The target was the allergen Tha p 1.

Target sequence: GETYSDKYDTIDVNEVLQSERLLKGYVECLLDKGRCTPDGKELKDTLPDALEHECSKCTEKQKSGADTVIRHLVNKRPELWKELAVKYDPENIYQERYKDRLESVKEH

Starting antibody Fv, numbered sequentially along each chain: VH: QVQLVQSGAEVKKPGSSVKVSCKASGYTFTGYYIHWVRQAPGQGLEWMGEILLGSGSTDYNQRFKGRVTITADESTSTAYMELSSLRSEDTAVYYCARDDPDDTMVIAIWGQGTLVTVSS VL: DIVMTQTPLSLSVTPGQPASISCRSSQSLQLSRGRILLHWYLQKPGQSPQLLIYEGSNRFSGVPDRFSGSGSGTDFTLKISRVEAEDVGVYYCMQNFDLPLTFGQGTKLEIK

The two are predicted to dock like this:
Amino acid sequence: GETYSDKYDTIDVNEVLQSERLLKGYVECLLDKGRCTPDGKELKDTLPDALEHECSKCTEKQKSGADTVIRHLVNKRPELWKELAVKYDPENIYQERYKDRLESVKEH
Amino acid sequence: QVQLVQSGAEVKKPGSSVKVSCKASGYTFTGYYIHWVRQAPGQGLEWMGEILLGSGSTDYNQRFKGRVTITADESTSTAYMELSSLRSEDTAVYYCARDDPDDTMVIAIWGQGTLVTVSS
Amino acid sequence: DIVMTQTPLSLSVTPGQPASISCRSSQSLQLSRGRILLHWYLQKPGQSPQLLIYEGSNRFSGVPDRFSGSGSGTDFTLKISRVEAEDVGVYYCMQNFDLPLTFGQGTKLEIK
């Protein structure tokens, strides 16, 4: 089926997670609090549609990257995860829809 | 041309607080970090913390744990750094600095510095 | 905290000769795709610091091409191909890989 552009698949999620400053930069971009790189803007523009459609238009690399970042945010930066959830899932619709998956990424 | 202009030198007694201002001119306020860096006489540079202009999000060097507060006033394009419970070893020049406008997120533009002297 | 160690701490150079300053970090500052989060500053006598080199090797606007940066991983070098009188001051490396941001202790460059 139709997928999002892979033009910005060059975001290396492992690179972003190695640096708290890069992670903060992408999160601030998504929250409309800081400037966006071109790839951060693309992520911001596609995120609502991806949430609505369970990432059905995502490439396999995009799905894998999303899982890696979500796991990190939920387990290591829950305050950032909470801010993102307030902005992108204010009615808790997507978190309820995907709650089994979200529980599976949490560390116990 | 972006400039950062800081408030003037201050002499303080131990135990008191100081609040240094840093006014940005020449640009729109939001999307940039203001950093605070100090330099004791004859010593190197020590990062104290930062604030993201617009959102007010801050991060601090834990070495100053609880003594530093960084704030900003969007209406005047001014950032502030307040250091409390001053000691003689806090005598230093305090710089504000801003990241590069070309989106490199590296400190590039520095204020002129504010000497804070802490003495009895 | 990432510790930044500069050598030498003081350097005396004859005008026109090259100079080299080393900076070592306590952990790698190089990201997986090669990007380097290590920067160099010059503080001339009586002045605020000024950015010279960002991200390992990129000269900041207005910086003469006699200044160059190199290195990878934990070892970085700033070179001045021909030292001039205006180059006098203290040179600092700085990392923005992780918080808190940290500087090296400085290298004082003098003309002999």
């Amino acid at each position: 089926g139709e997928t999002y552009s892979d033009k910005y698949d060059t975001i290396d999620v492992n690179e972003v997670l190695q640096s708290e400053r890069l992670l903060k930069g992408y999160v601030e971009c998504l929250l409309d609090k800081g400037r966006c790189t071109p790839d951060g803007k693309e992520l911001k523009d596609t995120l609502p549609d991806a949430l609505e459609h369970e990432c059905s238009k995502c490439t396999e690399k995009q799905k894998s990257g999303a899982d890696t970042v979500i796991r990190h945010l939920v387990n290591k930066r829950p305050e950032l995860w909470k801010e993102l959830a307030v902005k992108y899932d204010p009615e808790n619709i997507y978190q309820e829809r995907y709650k089994d998956r979200l529980e599976s990424v949490k560390e116990h | 041309q972006v400039q950062l202009v800081q408030s003037g030198a201050e002499v303080k007694k131990p135990g008191s607080s100081v609040k240094v201002s840093c006014k940005a001119s020449g640009y729109t306020f939001t999307g940039y970090y203001i950093h605070w860096v100090r330099q004791a006489p004859g010593q190197g540079l020590e990062w104290m913390g930062e604030i993201l202009l617009g959102s007010g999000s801050t991060d601090y060097n834990q070495r100053f744990k609880g003594r530093v507060t960084i704030t900003a006033d969007e209406s005047t394009s001014t950032a502030y750094m307040e250091l409390s419970s001053l000691r003689s070893e806090d005598t230093a020049v305090y710089y504000c600095a801003r990241d590069d406008p070309d989106d490199t997120m590296v400190i590039a533009i520095w204020g002129q510095g504010t000497l804070v002297t802490v003495s009895s | 905290d990432i510790v930044m160690t500069q050598t030498p701490l003081s350097l005396s150079v004859t005008p026109g000769q090259p100079a080299s300053i080393s900076c070592r970090s306590s952990q790698s500052l190089q990201l997986s795709r090669g990007r380097i989060l290590l920067h160099w500053y010059l503080q001339k006598p009586g002045q605020s610091p000024q950015l010279l080199i960002y991200e390992g090797s990129n000269r900041f606007s207005g910086v003469p091409d006699r200044f160059s940066g190199s290195g990878s991983g934990t070892d970085f070098t700033l070179k001045i191909s021909r030292v001039e009188a205006e180059d006098v001051g203290v040179y600092y490396c700085m990392q923005n890989f992780d918080l808190p941001l940290t500087f090296g202790q400085g290298t004082k460059l003098e003309i002999k």

All structures and outcomes described here were predicted by computation, and none was measured in an experiment.

## Mutant 1

Light-chain p.Asn96Asp/p.Leu101Glu ranked about level with the starting design, which remained the template. Both original residues only grazed target Arg21. Glu101 formed a salt bridge with this helical arginine, while Asp96 stayed at its margin. The new charge pair brought no net benefit, possibly because bringing carboxylates into an interface costs them favorable interactions with water.

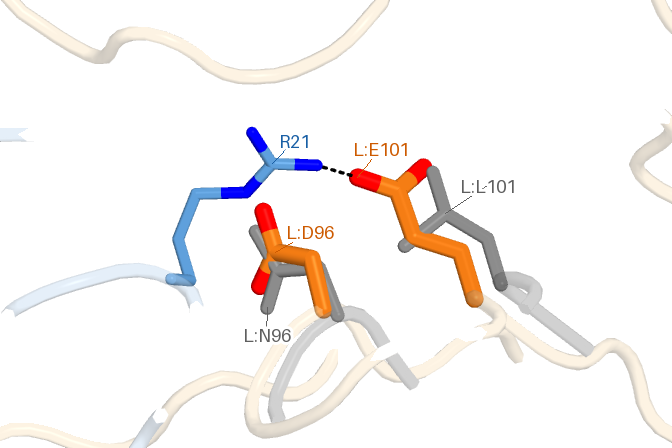
Light-chain p.Asn96Asp/p.Leu101Glu beside target Arg21, with old side chains in gray, new ones in orange and target residues in blue. Dashes in these pictures mark polar contacts in a single prediction; some don't hold up in repeat predictions, and the text doesn't count them.

## Mutant 2

Heavy-chain p.Asp59Gln with light-chain p.Arg35Ile was predicted to impair binding severely, and the template was kept. Heavy-chain Asp59 had formed a salt bridge with target Lys24, whereas light-chain Arg35 had made only glancing contact with target Glu15 and Leu22. The mutant could not be placed reliably on the target. Loss of the negative charge may have contributed, but neither mutation was tested alone.

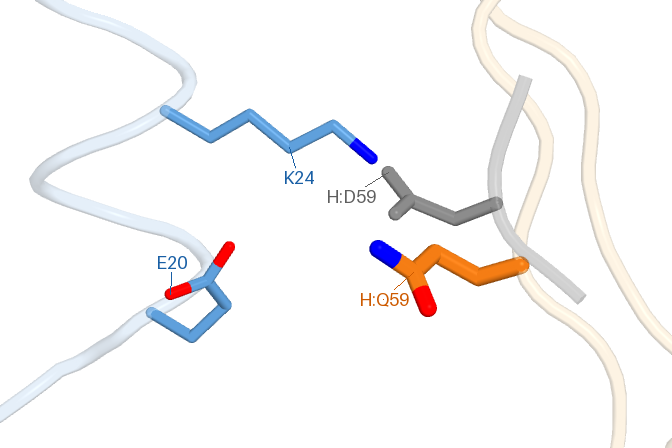
Heavy-chain p.Asp59Gln with target Glu20 and Lys24.

## Mutant 3

Heavy-chain p.Gly31Phe with light-chain p.Phe97Leu scored above the template and replaced it. Heavy-chain Gly31 had scarcely reached the target loop of Lys33, Gly34 and Arg35. Phe31 lay against all three and made a backbone hydrogen bond to Arg35. Light-chain Leu97 kept the backbone hydrogen bond to target Ser19 but gave up the packing against Gln18. Covering the loop with an aromatic ring was a plausible source of the gain, although the two mutations were not separated.

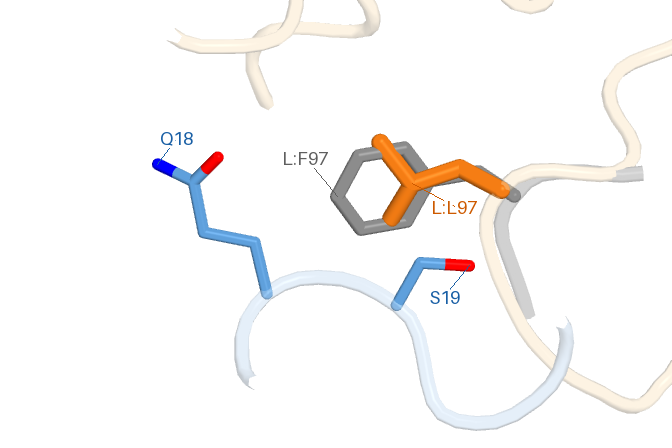
Light-chain p.Phe97Leu with target Gln18 and Ser19.

## Mutant 4

Light-chain p.Arg33Asn/p.Asn96Asp was expected to enhance affinity and became the template. Arg33 had contacted target Thr10, Asp12 and Glu15, but its positive charge lay close to target Lys61. The smaller, neutral Asn33 rested against target Thr10 and Ile11, and light-chain position 96 remained peripheral to target Arg21. Elsewhere, target Lys24 lost its salt bridge to heavy-chain Glu50 and gained a hydrogen bond with heavy-chain Ser57. Relief of charge repulsion may have helped, though a contribution from Asp96 could not be excluded.

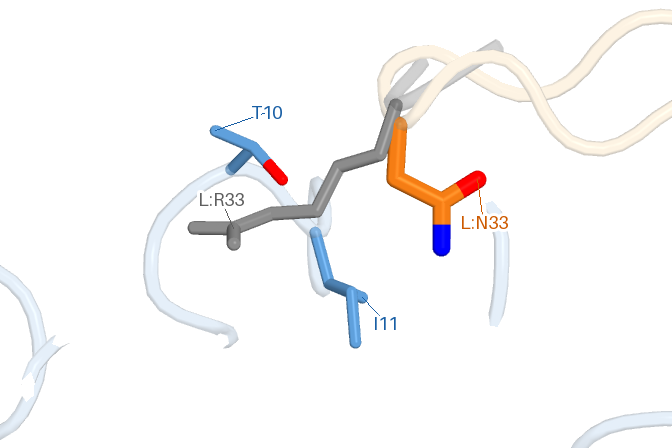
Light-chain p.Arg33Asn with target Thr10 and Ile11, the old binder superimposed on the new pose.

## Mutant 5

Heavy-chain p.Pro101Trp with light-chain p.Ser32Asn ranked worse than the template and was dropped. Heavy-chain Trp101 packed against target Arg35 but lacked the backbone hydrogen bond that proline had made to it. Light-chain Ser32 had hydrogen-bonded to the backbone of target Thr10 and Asp12, as well as to Glu15. Asn32 still bonded to Asp12 and Glu15 but lost Thr10, suggesting that the longer amide fitted this site less well than a hydroxyl.

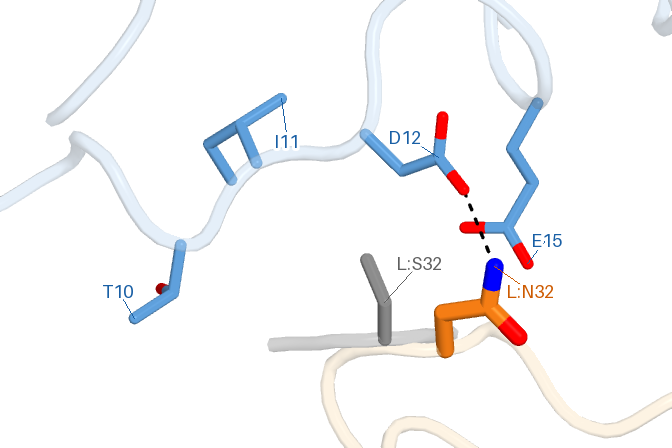
Light-chain p.Ser32Asn with target Thr10, Ile11, Asp12 and Glu15.

## Mutant 6

Heavy-chain p.Phe31His with light-chain p.Leu101Gln scored about the same as the template, which was retained. Heavy-chain His31 exchanged packing along target Asp32 to Gly34 for a hydrogen bond to the Asp32 backbone, and kept its backbone bond to target Arg35. Light-chain Gln101 largely withdrew from target Arg21, which also lost its salt bridge to heavy-chain Glu50 but gained packing from light-chain Asp96. These gains and losses apparently balanced.

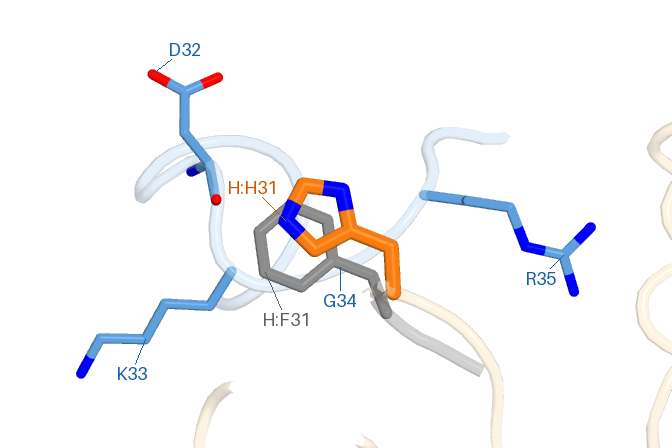
Heavy-chain p.Phe31His with target Asp32, Lys33, Gly34 and Arg35.

## Mutant 7

Heavy-chain p.His35Ala/p.Ser57Tyr scored far below the template and was discarded. His35 had been at the fringe of target Arg21, and Ser57 had hydrogen-bonded to target Lys24. No dependable model of the complex emerged, so new contacts could not explain the result. Tyrosine may have crowded the target helix, or alanine may have removed support beneath the antibody loops.

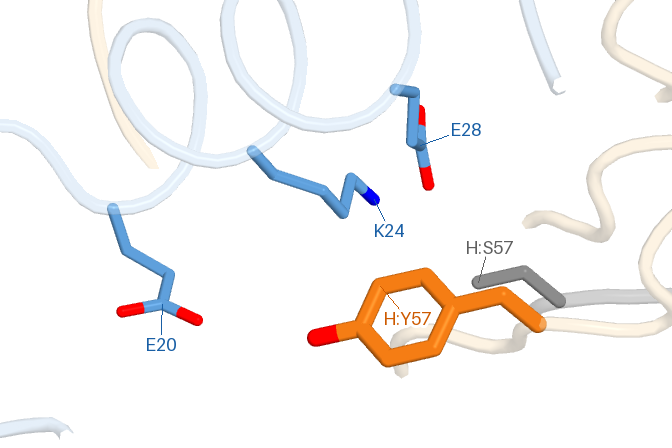
Heavy-chain p.Ser57Tyr with target Glu20, Lys24 and Glu28.

## Mutant 8

Heavy-chain p.Pro101Trp with light-chain p.Asn33His was predicted to impair binding slightly and was not adopted. Here heavy-chain Trp101 both packed against target Arg35 and preserved the backbone hydrogen bond, while light-chain His33 touched target Thr10 and Ile11 as asparagine had. The small penalty may have arisen elsewhere, since packing was lost between heavy-chain Met105 and target Cys36, and between light-chain Leu31 and target Glu15.

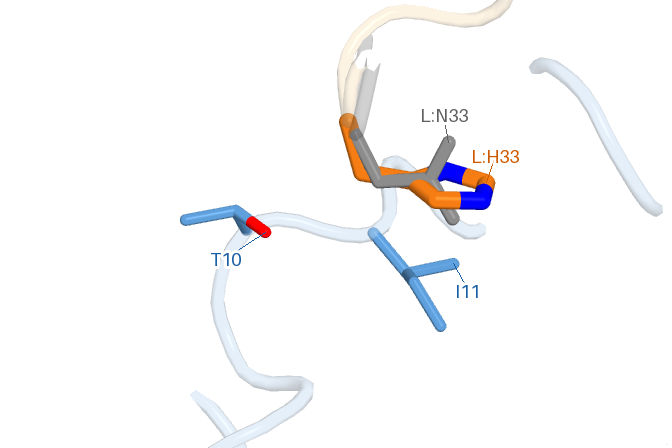
Light-chain p.Asn33His with target Thr10 and Ile11.

## Mutant 9

Heavy-chain p.Asp59Glu with light-chain p.Ser32Arg was expected to reduce affinity, leaving the template unchanged. Heavy-chain Glu59 maintained the salt bridge to target Lys24, but the longer side chain brought its negative charge near target Glu20. Light-chain Arg32 gained a salt bridge with target Asp12 while losing serine's bonds to the Thr10 and Asp12 backbone. Repulsion, the lost bonds or both may have outweighed the added charge pairing.

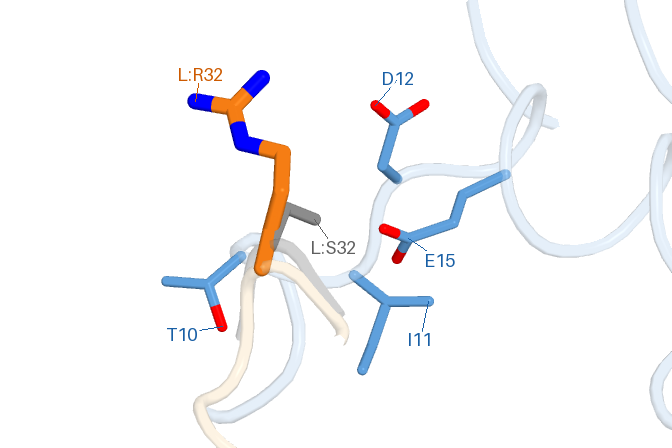
Light-chain p.Ser32Arg with target Thr10, Ile11, Asp12 and Glu15.

## Mutant 10

Light-chain p.Ser32Ile/p.Leu97Phe ranked worse than the template and was set aside. Ile32 lay against target Thr10 and Asp12 but made none of serine's hydrogen bonds, and neighboring light-chain Asn33 lost its packing on target Thr10 and Ile11. Phe97, a return to the starting residue, kept the backbone bond to target Ser19 but lost contact with Leu22. A branched, nonpolar side chain facing polar backbone groups was a likely liability, although its effect was not isolated.

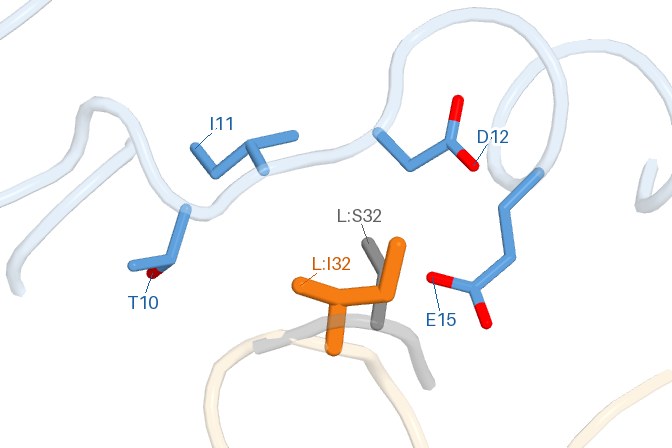
Light-chain p.Ser32Ile with target Thr10, Ile11, Asp12 and Glu15.

## Mutant 11

Heavy-chain p.Glu50Phe/p.Asp59Glu was expected to reduce affinity sharply and was not kept. In the template, Glu50 and Asp59 formed salt bridges with target Arg21 and Lys24, respectively. The mutant's placement was too uncertain to assign contacts. Mutant 6 had lost the Glu50 bridge without a net penalty, so the bulk of phenylalanine or the accompanying mutation may have mattered more than that bridge alone.

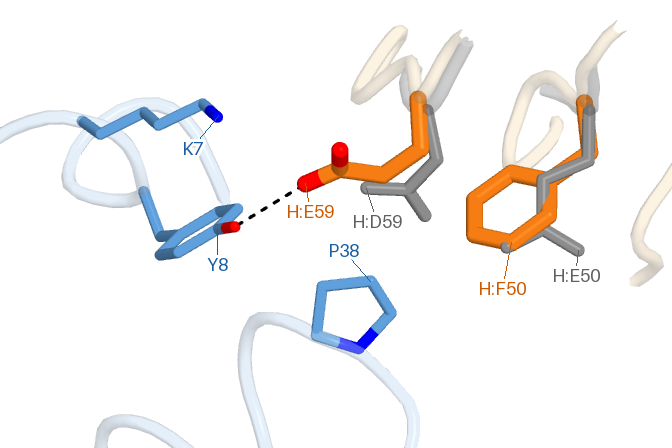
Heavy-chain p.Glu50Phe/p.Asp59Glu with target Lys7, Tyr8 and Pro38, the old binder superimposed on the new pose.

## Mutant 12

Heavy-chain p.Asp59Tyr with light-chain p.Leu31Tyr scored slightly below the template, which stayed in place. Heavy-chain Tyr59 gave up the salt bridge to target Lys24 and leaned on Glu20 instead. Light-chain Tyr31 kept leucine's contacts with target Glu15 and Leu22, extended to Ile11 and Val16, and hydrogen-bonded to Tyr26. This wider footprint may have partly compensated for the losses at target Lys24, which included its hydrogen bond with heavy-chain Ser57.

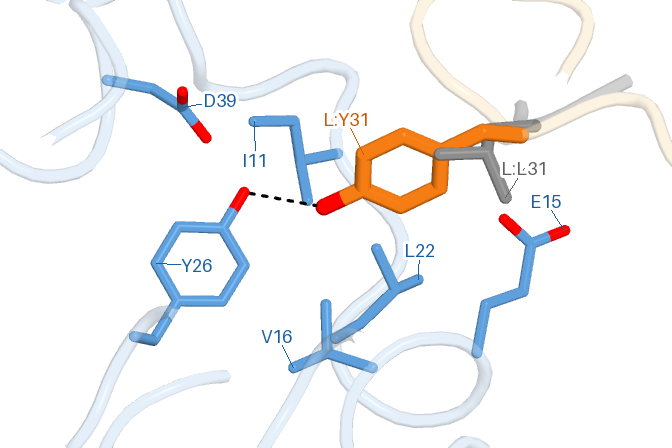
Light-chain p.Leu31Tyr with target Ile11, Glu15, Val16, Leu22, Tyr26 and Asp39.

## Mutant 13

Light-chain p.Leu31His/p.Asn33Leu was predicted to impair binding and was not carried forward. His31 touched target Glu15 and Leu22 as leucine had, while Leu33 left target Thr10 and settled against Tyr8, Ile11 and Asp39. Between the two mutations, light-chain Ser32 lost hydrogen bonds to target Thr10 and Glu15, suggesting that its fit depended on its neighbors.

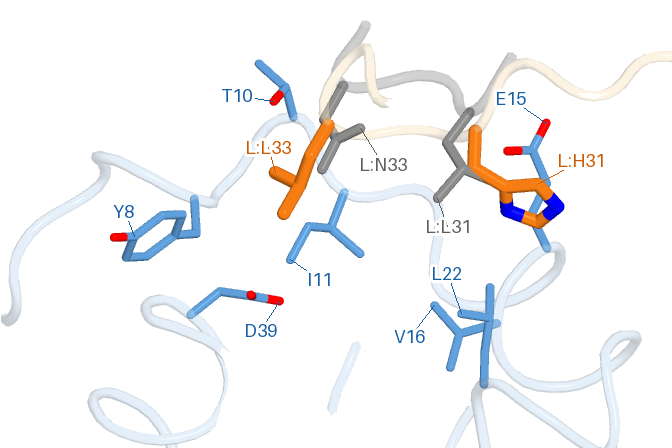
Light-chain p.Leu31His/p.Asn33Leu with target residues including Tyr8, Thr10, Ile11, Glu15, Leu22 and Asp39.

## Mutant 14

Heavy-chain p.Pro101Asp with light-chain p.Leu99Tyr ranked far better than the template and succeeded it. Light-chain Leu99 had packed against target Arg21 alone, whereas Tyr99 spanned Glu20, Arg21 and Lys24. Adjacent light-chain Asp98 also gained a hydrogen bond to the target Arg21 backbone. Heavy-chain Asp101 retained proline's backbone bond to target Arg35. The broad ring probably suited the long side chains of the helix, and an acid may have suited the surroundings of Arg35, but neither mutation could be credited alone.

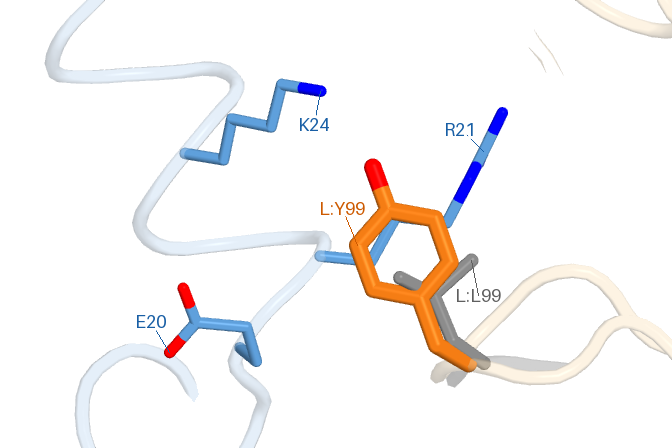
Light-chain p.Leu99Tyr with target Glu20, Arg21 and Lys24.

## Mutant 15

Heavy-chain p.Asp99Glu with light-chain p.Asn33Arg scored far below the new template and was rejected. Heavy-chain Glu99 preserved the salt bridge to target Arg35, but heavy-chain Phe31, Tyr33 and Met105 lost contacts with target Asp32, Glu28 and Arg35, respectively. Light-chain Arg33 left target Ile11, bonded to the Thr10 backbone and formed a salt bridge with Glu15. The mutated residues' own contacts did not explain so large a drop, though the longer acid may have displaced the target loop.

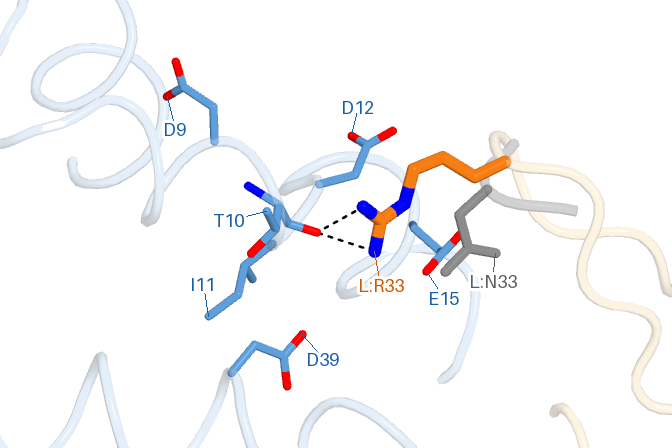
Light-chain p.Asn33Arg with target Asp9 to Asp12, Glu15 and Asp39, the old binder superimposed on the new pose.

## Final design and target preferences

Mutant 14 was the best design overall and ranked far better than the start, with a confidently predicted interface. It carried heavy-chain p.Gly31Phe/p.Pro101Asp and light-chain p.Arg33Asn/p.Asn96Asp/p.Phe97Leu/p.Leu99Tyr.

Final sequence: VH: QVQLVQSGAEVKKPGSSVKVSCKASGYTFTFYYIHWVRQAPGQGLEWMGEILLGSGSTDYNQRFKGRVTITADESTSTAYMELSSLRSEDTAVYYCARDDDDDTMVIAIWGQGTLVTVSS VL: DIVMTQTPLSLSVTPGQPASISCRSSQSLQLSNGRILLHWYLQKPGQSPQLLIYEGSNRFSGVPDRFSGSGSGTDFTLKISRVEAEDVGVYYCMQDLDYPLTFGQGTKLEIK

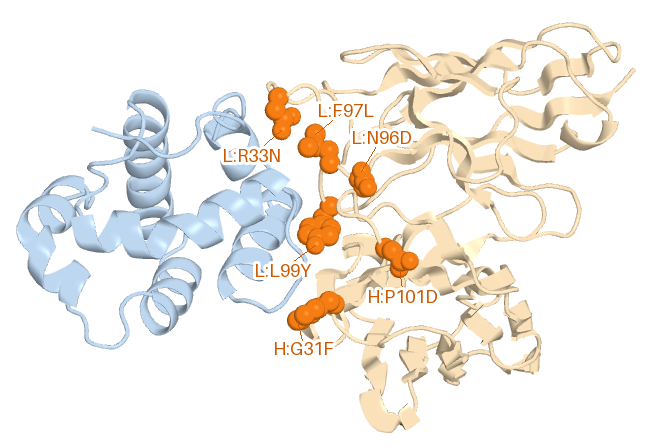
The final complex, with the target in pale blue, the binder in pale orange and side chains that differ from the start as orange spheres.

The predictions favored a binder that engaged three patches, although pairing of the mutations left each single-residue preference an inference. Around target Arg35, they favored a ring at heavy-chain position 31, a salt bridge from the short heavy-chain Asp99, and backbone hydrogen bonds from heavy-chain Asp100 to Asp102. Along the target helix bearing Arg21 and Lys24, they favored the acidic heavy-chain Glu50 and Asp59, the small, polar heavy-chain Ser57 and the aromatic light-chain Tyr99. At target Thr10 to Glu15, they favored the compact hydroxyl of light-chain Ser32, flanked by Leu31 and a neutral Asn33.

The predictions disfavored designs with larger residues at light-chain position 32, arginine at light-chain position 33, tryptophan at heavy-chain position 101, or aromatic rings at heavy-chain positions 50 and 57. Designs that lengthened heavy-chain Asp59 or Asp99 to glutamate also ranked worse, even where the salt bridge survived.